# Interface edits in a minibinder against Immunity protein 26

The target is Immunity protein 26 from Bacillota, or possibly one domain of it.

Target sequence: MTRKTRKRIKLGDVYAIPLSDGKYGFGRIFKDASIAIYKHIGDSIENLPQKEEYQFIVGVYEDVLKSGNWLIVDNRPFADEEEAWPPPACIIDKISGEYSIYHKGEIKESTKDEYEGLEKAAVWDAHHIIDRIMGDDKWHRR

Starting binder sequence: QKFSITEEEAKEIARKVIEKAEKEGISFKEAAKTILHNKQVQKGLVFTPDEEGEKNEERFFEAVYMVLKIVEEMQ

Predicted complex (target, then binder):
């Protein structure tokens, strides 16, 4: 049986994420080492998300995607290159008390209103992502 | 794993910070954060959503402020 893995991470690839209850989450590869986790949870690996609706979008370690534990089940190219970029993320400067926005490789100073609702800029491992899909909020809190 | 830079690296980064800030019309702080973040990623030291990630964030900002001090000295 052929494993559905790739040597190179490909934009728009959809990974199936086995969950502890036997269901599957799904994640679509964005630019900037990011994965968008669908709101849809499948009862089987073939029960793919039918809408491009995500519960969260975070950075992910490359080796998580290359391990073979999460299989590629689809590829959904972006219509426009701009749509492939993840939304901005925030960085909190604990020394100065200032907030910054990370987007497309640049860091800019920000106001409180600008960072509300943004993900913290971070790279997630598999167990962080699975925990959050399963409703455990410990890695998402600020 | 621990993000750190040598004094020679910090001086090289400080020169790049000044150049980037002037070219792009951004603050030295924004330029330093961008340059050092990219360097930290190149070394495989990233922010993570756990306690180790919080320590890496602290070390990152310590490096930012070390570089900014050198930038001030060059001015």
């Amino acid at each position: 049986m052929t494993r559905k893995t790739r040597k190179r991470i490909k934009l728009g690839d959809v990974y199936a994420i086995p969950l502890s209850d036997g269901k599957y989450g799904f994640g679509r590869i964005f630019k900037d080492a990011s994965i968008a986790i669908y709101k849809h949870i499948g009862d089987s690996i073939e029960n793919l998300p039918q809408k491009e609706e995500y519960q969260f979008i975070v950075g992910v370690y490359e080796d998580v995607l290359k391990s073979g534990n999460w299989l590629i089940v689809d590829n959904r190219p972006f219509a426009d290159e701009e749509e492939a970029w993840p939304p901005p993320a925030c960085i909190i400067d604990k020394i100065s008390g200032e907030y910054s926005i990370y987007h497309k490789g640049e860091i800019k100073e920000s106001t409180k209103d600008e960072y509300e609702g943004l993900e913290k800029a971070a790279v997630w491992d598999a167990h962080h992502i699975i925990d959050r899909i399963m409703g455990d909020d410990k890695w998402h809190r600020r | 794993q621990k993000f750190s830079i040598t004094e020679e690296e910090a001086k090289e980064i400080a020169r790049k910070v000044i150049e980037k800030a002037e070219k792009e019309g951004i603050s030295f702080k924004e330029a330093a954060k961008t340059i050092l973040h990219n360097k930290q990623v190149q070394k495989g030291l990233v922010f993570t959503p756990d306690e180790e990630g919080e320590k890496n964030e602290e070390r990152f900002f310590e490096a930012v402020y070390m570089v900014l001090k050198i930038v001030e000295e060059m001015q």

All structures and binding outcomes described here are computed predictions, with no experimental measurement behind them.

## The helices and the target's strands

The first mutant changes lysine 29 to leucine in the binder's second helix, where Lys29 forms a salt bridge with target Glu98. This binder is predicted to bind more weakly than the starting design, which remains the running best. Leu29 rests against target Glu109, and binder Phe47 loses contact with target Ile91. Trading a charge pair for a hydrocarbon beside acidic residues probably explains the loss.

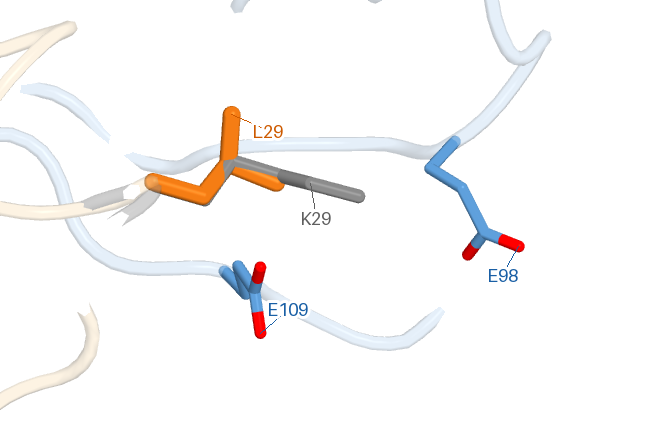
Lysine 29 to leucine beside target Glu98 and Glu109, with the old side chain in gray, the new one in orange and target residues in blue. Here and below, any dashes link polar atoms that lie close in one sampled model; the discussion ignores those that don't recur across predictions.

Glutamate 54 to leucine alters a third-helix residue that only grazes target Lys94. In the model, the binder holds the target about as firmly as the running best does, and the edit is not kept. Leu54 just reaches target Lys120, so neither side chain seems engaged enough to matter.

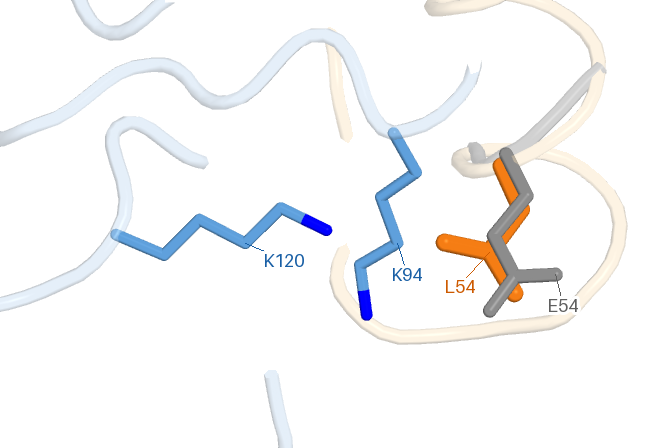
Glutamate 54 to leucine, with target Lys94 and Lys120.

The next mutant combines histidine 37 to tyrosine in the second helix with valine 46 to alanine in the following loop. His37 lies against target Tyr102 and Ile107, and Val46 against target Tyr61 and Val123. Predicted affinity rises, and this mutant becomes the running best. Tyr37 keeps the histidine's partners and adds target Ile91, Ala46 retains only Val123, and binder Glu54 gains a salt bridge with target Lys94. The larger ring may cover the hydrophobic strand surface better, although neither edit is tested alone.

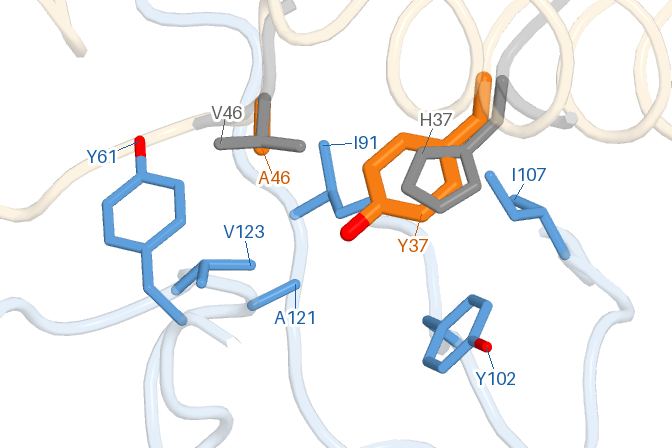
Histidine 37 to tyrosine and valine 46 to alanine, with target Tyr61, Ile91, Tyr102, Ile107 and Val123.

Glutamate 30 to glutamine is paired with alanine 46 to tryptophan. Glu30, in the second helix, touches target Lys108 and Glu109 and hydrogen-bonds to the latter's backbone despite their like charges; Ala46 touches target Val123. This binder is computed to bind more weakly than the running best and is set aside. Gln30 bonds instead to the backbone of target Ile107, while Trp46 covers target Tyr61 and Val123. Relieving the repulsion apparently does not repay the shifted hydrogen bond or the bulkier loop, and either could be responsible.

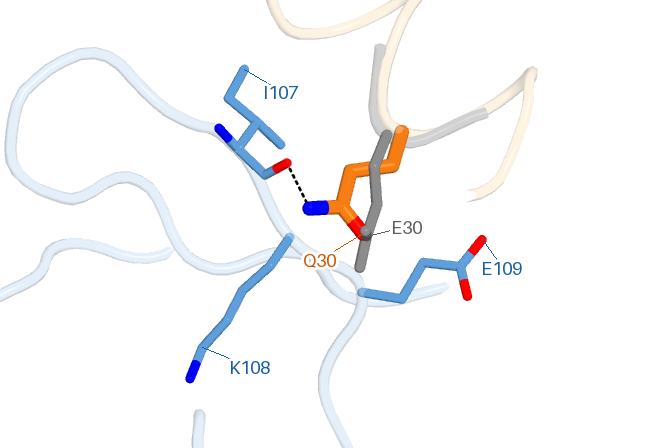
Glutamate 30 to glutamine, with target Ile107, Lys108 and Glu109.

Lysine 29 to tyrosine replaces a side chain that now both pairs with target Glu98 and leans on Glu109. The binder is expected to hold the target less firmly, so the lysine stays. Tyr29 touches both glutamates and hydrogen-bonds to target Asp93, but binder Lys33 and Glu54 lose their salt bridges. In this setting, a neutral hydroxyl seems a poor substitute for a positive charge facing an acidic patch.

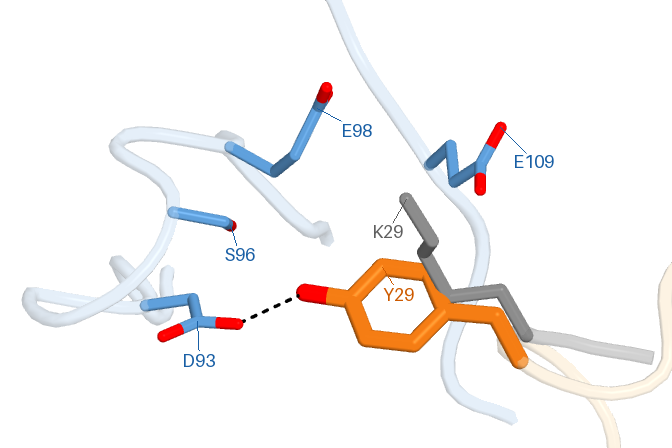
Lysine 29 to tyrosine, with target Asp93, Ser96, Glu98 and Glu109.

One helical turn along, the edit is lysine 33 to methionine. Lys33 forms a salt bridge with target Glu98, hydrogen-bonds to Ser100 and lies on Ile107. Modelled affinity rises, making this the running best. Met33 settles against target Ser100 and Ile107, while binder Lys29 now pairs with both target Asp93 and Glu98. A flexible, nonpolar chain probably suits the isoleucine surface and may leave the nearby carboxylates free for Lys29.

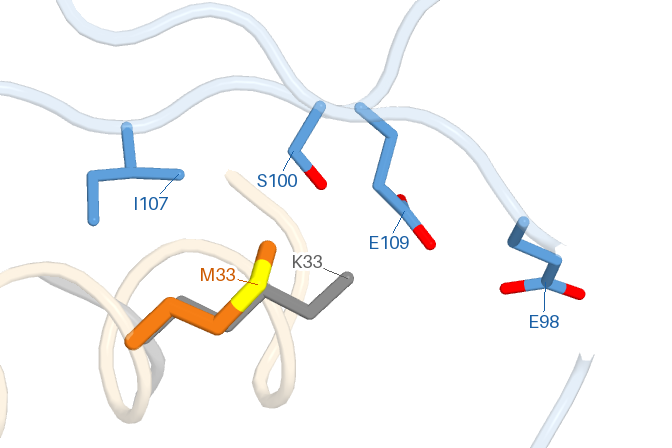
Lysine 33 to methionine, with target Glu98, Ser100, Ile107 and Glu109.

## The rim of the interface

Lysine 23 to arginine affects a first-helix position with no lasting target contact. This binder is predicted to bind about as strongly as the running best, which is retained. Arg23 likewise stays clear of the target, and the charge is conserved, so the interface presumably senses little difference.

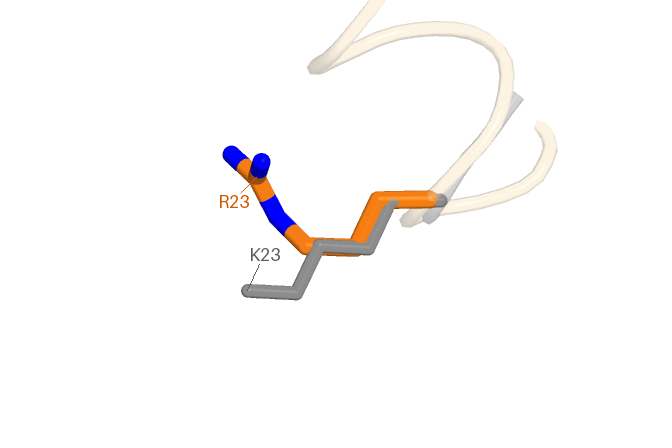
Lysine 23 to arginine, with no target residue near enough to be drawn.

Lysine 23 to arginine then returns alongside isoleucine 26 to valine, in the loop before the second helix, and lysine 43 to leucine, within that helix. None of the old residues touches the target consistently. The modelled binder holds the target more firmly, and all three edits pass into the running best. Of the new residues, only Val26 even brushes the target, at Lys108. Elsewhere, binder Tyr37 gains target Ala121, binder Ala46 moves from target Val123 to Tyr61, and binder Phe47 leaves target Ile91. These contacts do not clearly explain the gain.

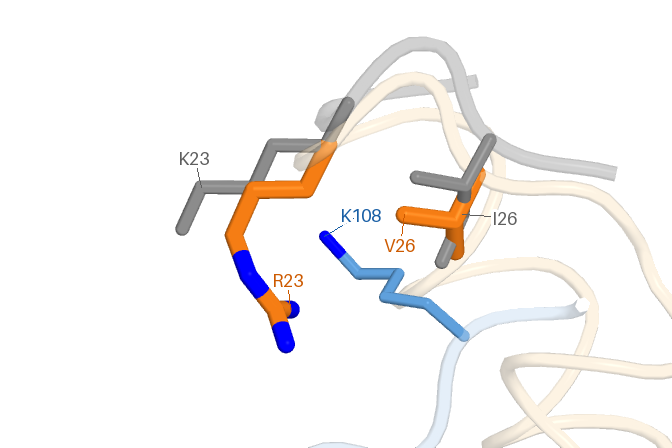
Isoleucine 26 to valine and lysine 23 to arginine, with target Lys108.

## The Asp93 region and the binder's central loop

Three edits fall in the third helix: phenylalanine 61 to tyrosine, glutamate 62 to lysine and tyrosine 65 to arginine. Binder Phe61 lies across target Ile91, Ile92 and Asp93; Glu62 skims target Ile95; and Tyr65 touches target Asp93 and Ile95, hydrogen-bonding to the former. Computed affinity falls, and the edits are dropped. The binder's new Tyr61 adds a hydrogen bond to the Asp93 backbone, and Lys62 makes no lasting contact. Arg65 pairs with Asp93 while binder Lys29 loses that partner, so the new salt bridge may merely replace an existing one, at the cost of packing against Ile95.

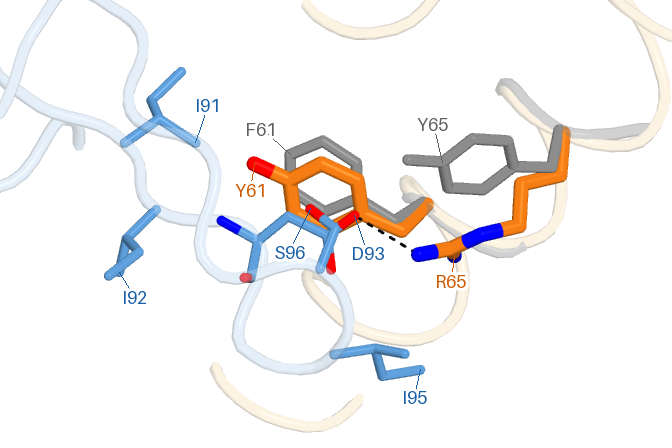
Phenylalanine 61 to tyrosine and tyrosine 65 to arginine, with target Ile91, Ile92, Asp93 and Ile95.

Lysine 29 to leucine is next combined with methionine 33 to histidine. Lys29 bridges target Asp93 and Glu98, and Met33 covers target Ser100 and Ile107. This binder is predicted to bind far more weakly than the running best and is discarded. Leu29 scarcely reaches target Glu98 and Glu109, and His33 keeps only Ile107. Lost charge pairing and reduced packing plausibly compound each other, though their shares cannot be separated.

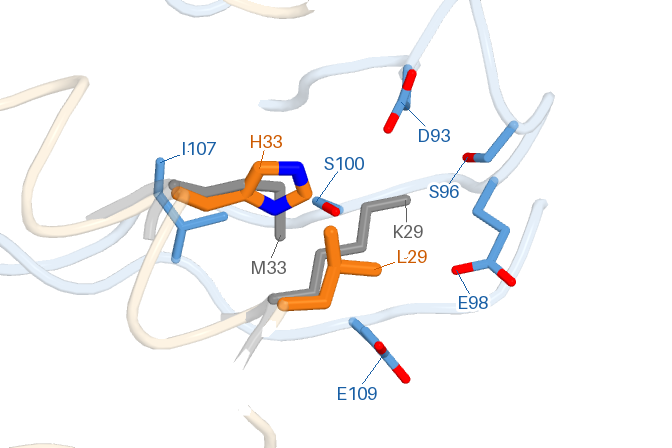
Methionine 33 to histidine and lysine 29 to leucine, with target Asp93, Glu98, Ser100, Ile107 and Glu109.

Proline 49 to isoleucine comes with phenylalanine 61 to tyrosine. Pro49, in the central loop, sits against target Trp124, His128 and Trp139, while Phe61 spans target Ile91 to Asp93. The binder is expected to hold the target less firmly, and neither edit is kept. Ile49 meets the same rings, but binder Asp50 loses its hydrogen bond to His128, and binder Tyr61 misses target Ile92. Proline's rigidity may help to shape the loop, although the tyrosine could equally account for the result.

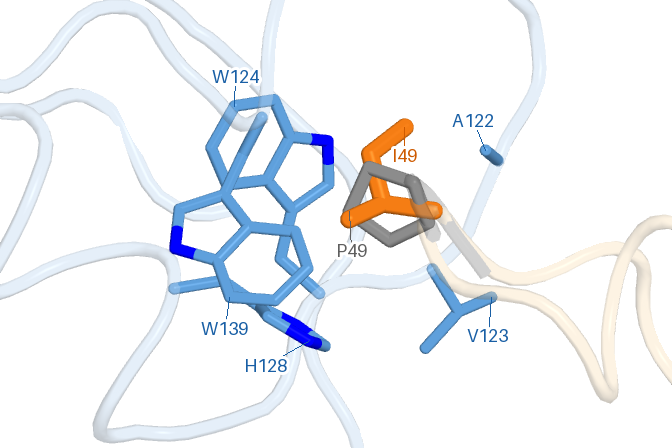
Proline 49 to isoleucine, with target Trp124, His128 and Trp139.

Methionine 33 to tyrosine is made alone, at the contact with target Ser100 and Ile107. Predicted affinity falls sharply, and the methionine stays. Tyr33 keeps Ile107 and hydrogen-bonds to target Asp93 but no longer lies on Ser100. A rigid ring probably cannot follow this surface as methionine does, and the added hydrogen bond does not compensate.

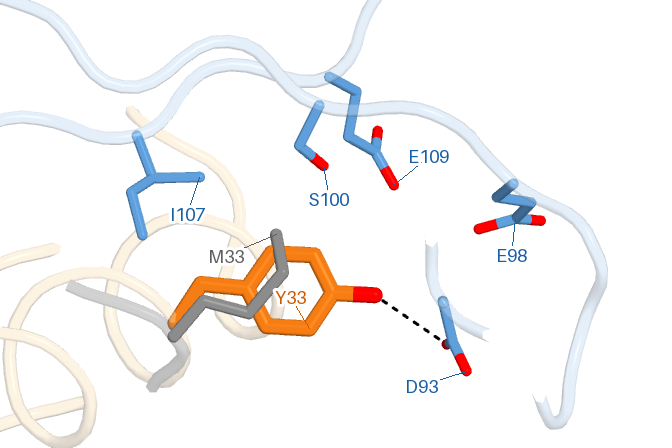
Methionine 33 to tyrosine, with target Asp93, Glu98, Ser100 and Ile107.

Tyrosine 37 to lysine is joined by alanine 46 to isoleucine. Tyr37 contacts target Ile91, Tyr102, Ile107 and Ala121, and Ala46 contacts target Tyr61. This binder is computed to bind about as strongly as the running best, which stands. Lys37 retains only Ile107, whereas Ile46 reaches both target Tyr61 and Val123, and binder Phe47 regains Ile91. Better packing in the loop may offset what the helix gives up.

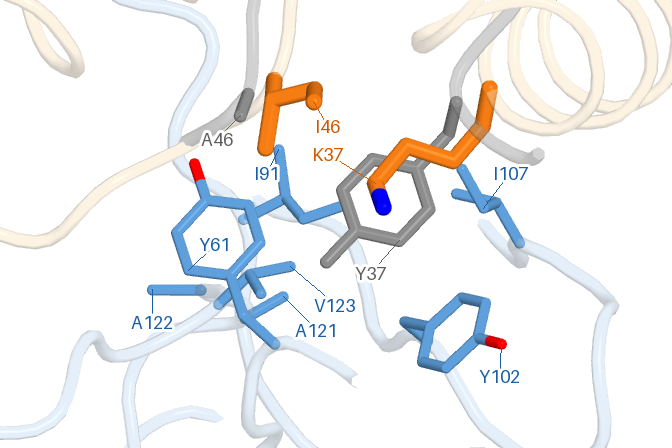
Tyrosine 37 to lysine and alanine 46 to isoleucine, with target Tyr61, Ile91, Tyr102, Ile107, Ala121 and Val123.

Another mutant couples methionine 33 to tyrosine with alanine 46 to methionine, replacing the residue on target Ser100 and Ile107 and the one on target Tyr61. In the model, the binder holds the target much less firmly, and it is set aside. Met46 touches target Val123, and Tyr33 this time touches both Ser100 and Ile107. Since the tyrosine alone causes a large predicted loss, it is the likely cause here, which suggests that its shape matters more than whether it reaches Ser100.

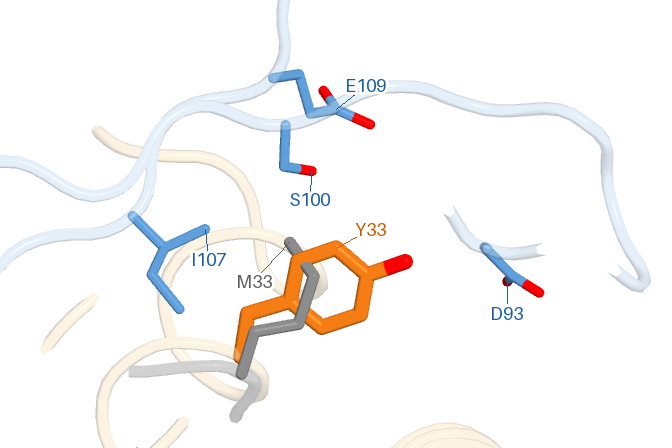
Methionine 33 to tyrosine, with target Asp93, Ser100, Ile107 and Glu109.

Phenylalanine 47 to arginine and aspartate 50 to glutamate, both in the central loop, accompany glutamate 57 to aspartate in the third helix. Phe47 shares a backbone hydrogen bond with target Val123, Asp50 bonds to target His128 and touches Trp139, and Glu57 pairs with target Lys120. Modelled affinity falls, leaving the running best unchanged. All these interactions survive, while Arg47 adds target Ile91 and Ala122 and Glu50 bonds to target His127. The new contacts do not explain the loss, though placing a charge against nonpolar residues may be costly, and binder Asn38 loses its bond to the backbone of target Gly105.

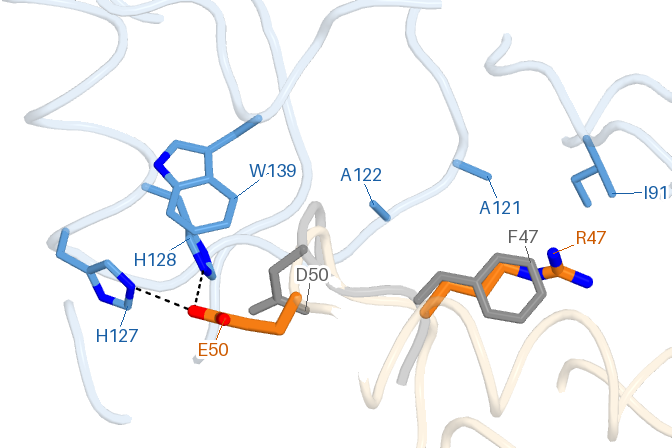
Phenylalanine 47 to arginine and aspartate 50 to glutamate, with target Ile91, Ala122, His127, His128 and Trp139.

## The charged surface around the second helix

Valine 26 to aspartate changes the loop residue that brushes target Lys108. This binder is predicted to bind about as strongly as the running best, and the valine is retained. Asp26 forms a salt bridge with Lys108 but also sits near target Glu106, so attraction and repulsion may roughly cancel.

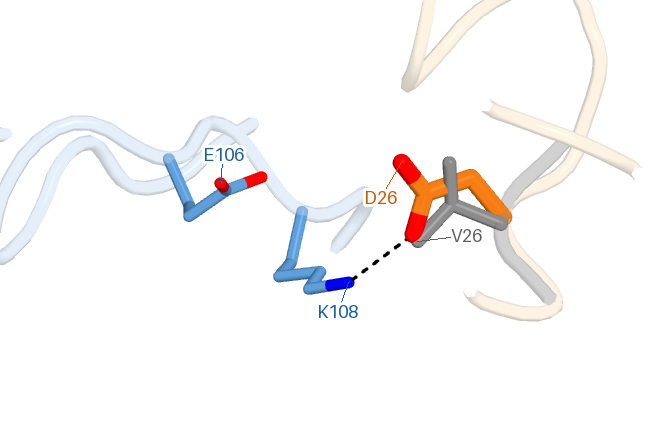
Valine 26 to aspartate, with target Glu106 and Lys108.

Lysine 29 to tyrosine is now paired with tyrosine 65 to isoleucine. Lys29 bridges target Asp93 and Glu98, while Tyr65 bonds to Asp93 and rests on target Ile95. The binder is expected to hold the target about as firmly, and the running best stays. Tyr29 hydrogen-bonds to Asp93 and touches target Glu109, and Ile65 keeps Ile95. Tyr29 may be tolerated here because it takes over the bond vacated by Tyr65, although the rest of the binder has also changed since it was tried alone.

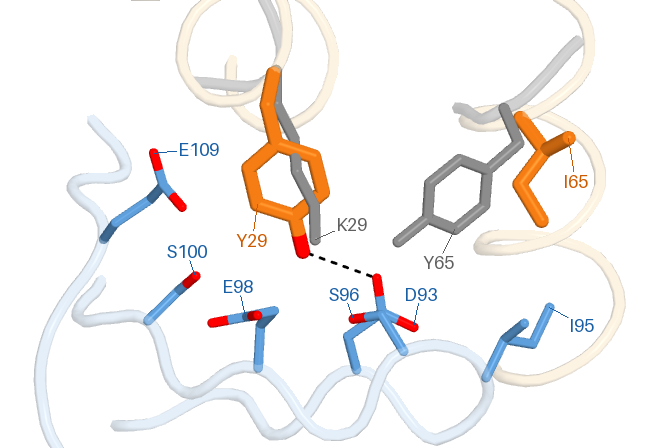
Lysine 29 to tyrosine and tyrosine 65 to isoleucine, with target Asp93, Ile95, Glu98 and Glu109.

Lysine 16 to glutamate, methionine 33 to lysine and threonine 48 to valine are made together. Lys16, in the first helix, has no regular target partner; Met33 lies on target Ser100 and Ile107; and Thr48, in the central loop, lies on target Tyr61. Computed affinity falls, and the edits are not adopted. Glu16 stays out of contact and Val48 keeps Tyr61. Lys33 keeps Ile107 and pairs with target Glu98 and Glu109, but binder Lys29 loses target Asp93. This agrees with the earlier preference for methionine, although the other edits may contribute.

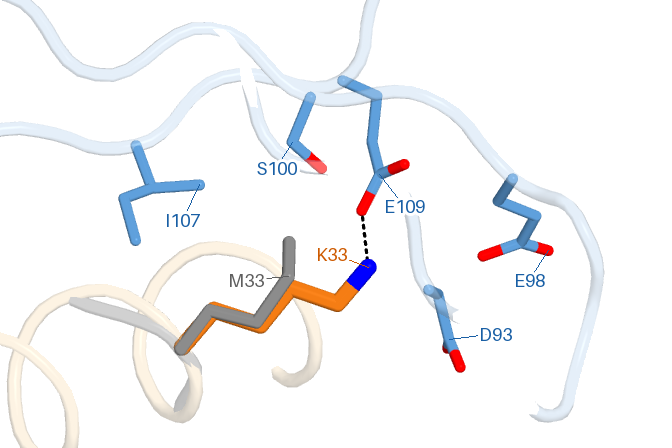
Methionine 33 to lysine, with target Asp93, Glu98, Ser100, Ile107 and Glu109.

## The interface as a whole

The best design overall carries lysine 23 to arginine, isoleucine 26 to valine, lysine 33 to methionine, histidine 37 to tyrosine, lysine 43 to leucine and valine 46 to alanine. It is predicted to bind far more strongly than the starting design, and its interface is modelled with confidence.

Final binder sequence: QKFSITEEEAKEIARKVIEKAEREGVSFKEAAMTILYNKQVQLGLAFTPDEEGEKNEERFFEAVYMVLKIVEEMQ

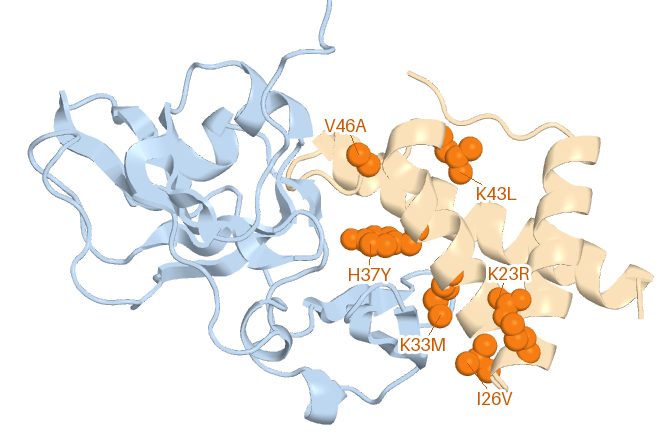
The final complex, with the target in pale blue, the binder in pale orange and side chains that differ from the start as orange spheres.

The predictions favor a second helix that matches the mixed chemistry of the target's strands. The clearest preference is for flexible, nonpolar methionine at binder position 33, over target Ser100 and Ile107. Beside it, lysine at 29 suits target Asp93 and Glu98, with tyrosine matching it only in a mutant that also has isoleucine at 65. Tyrosine at 37 covers the hydrophobic patch around target Tyr102 and is favored together with alanine at 46, although lysine and isoleucine at those positions do about as well.

Elsewhere the evidence comes from combined edits and is less certain. It favors keeping binder Glu30 on the backbone of target Glu109, and a loop in which Phe47 bonds to the backbone of target Val123 and Pro49 meets target Trp124, His128 and Trp139. In the third helix, it favors Glu57 opposite target Lys120, with Phe61 and Tyr65 along the target's stretch from Ile91 to Ile95.

The predictions argue against rings at binder position 33, leucine at 29, and probably any further positive charge that competes with Lys29 for its partners. An added hydrogen bond or salt bridge is not enough by itself, since several mutants gain one without any rise in predicted affinity.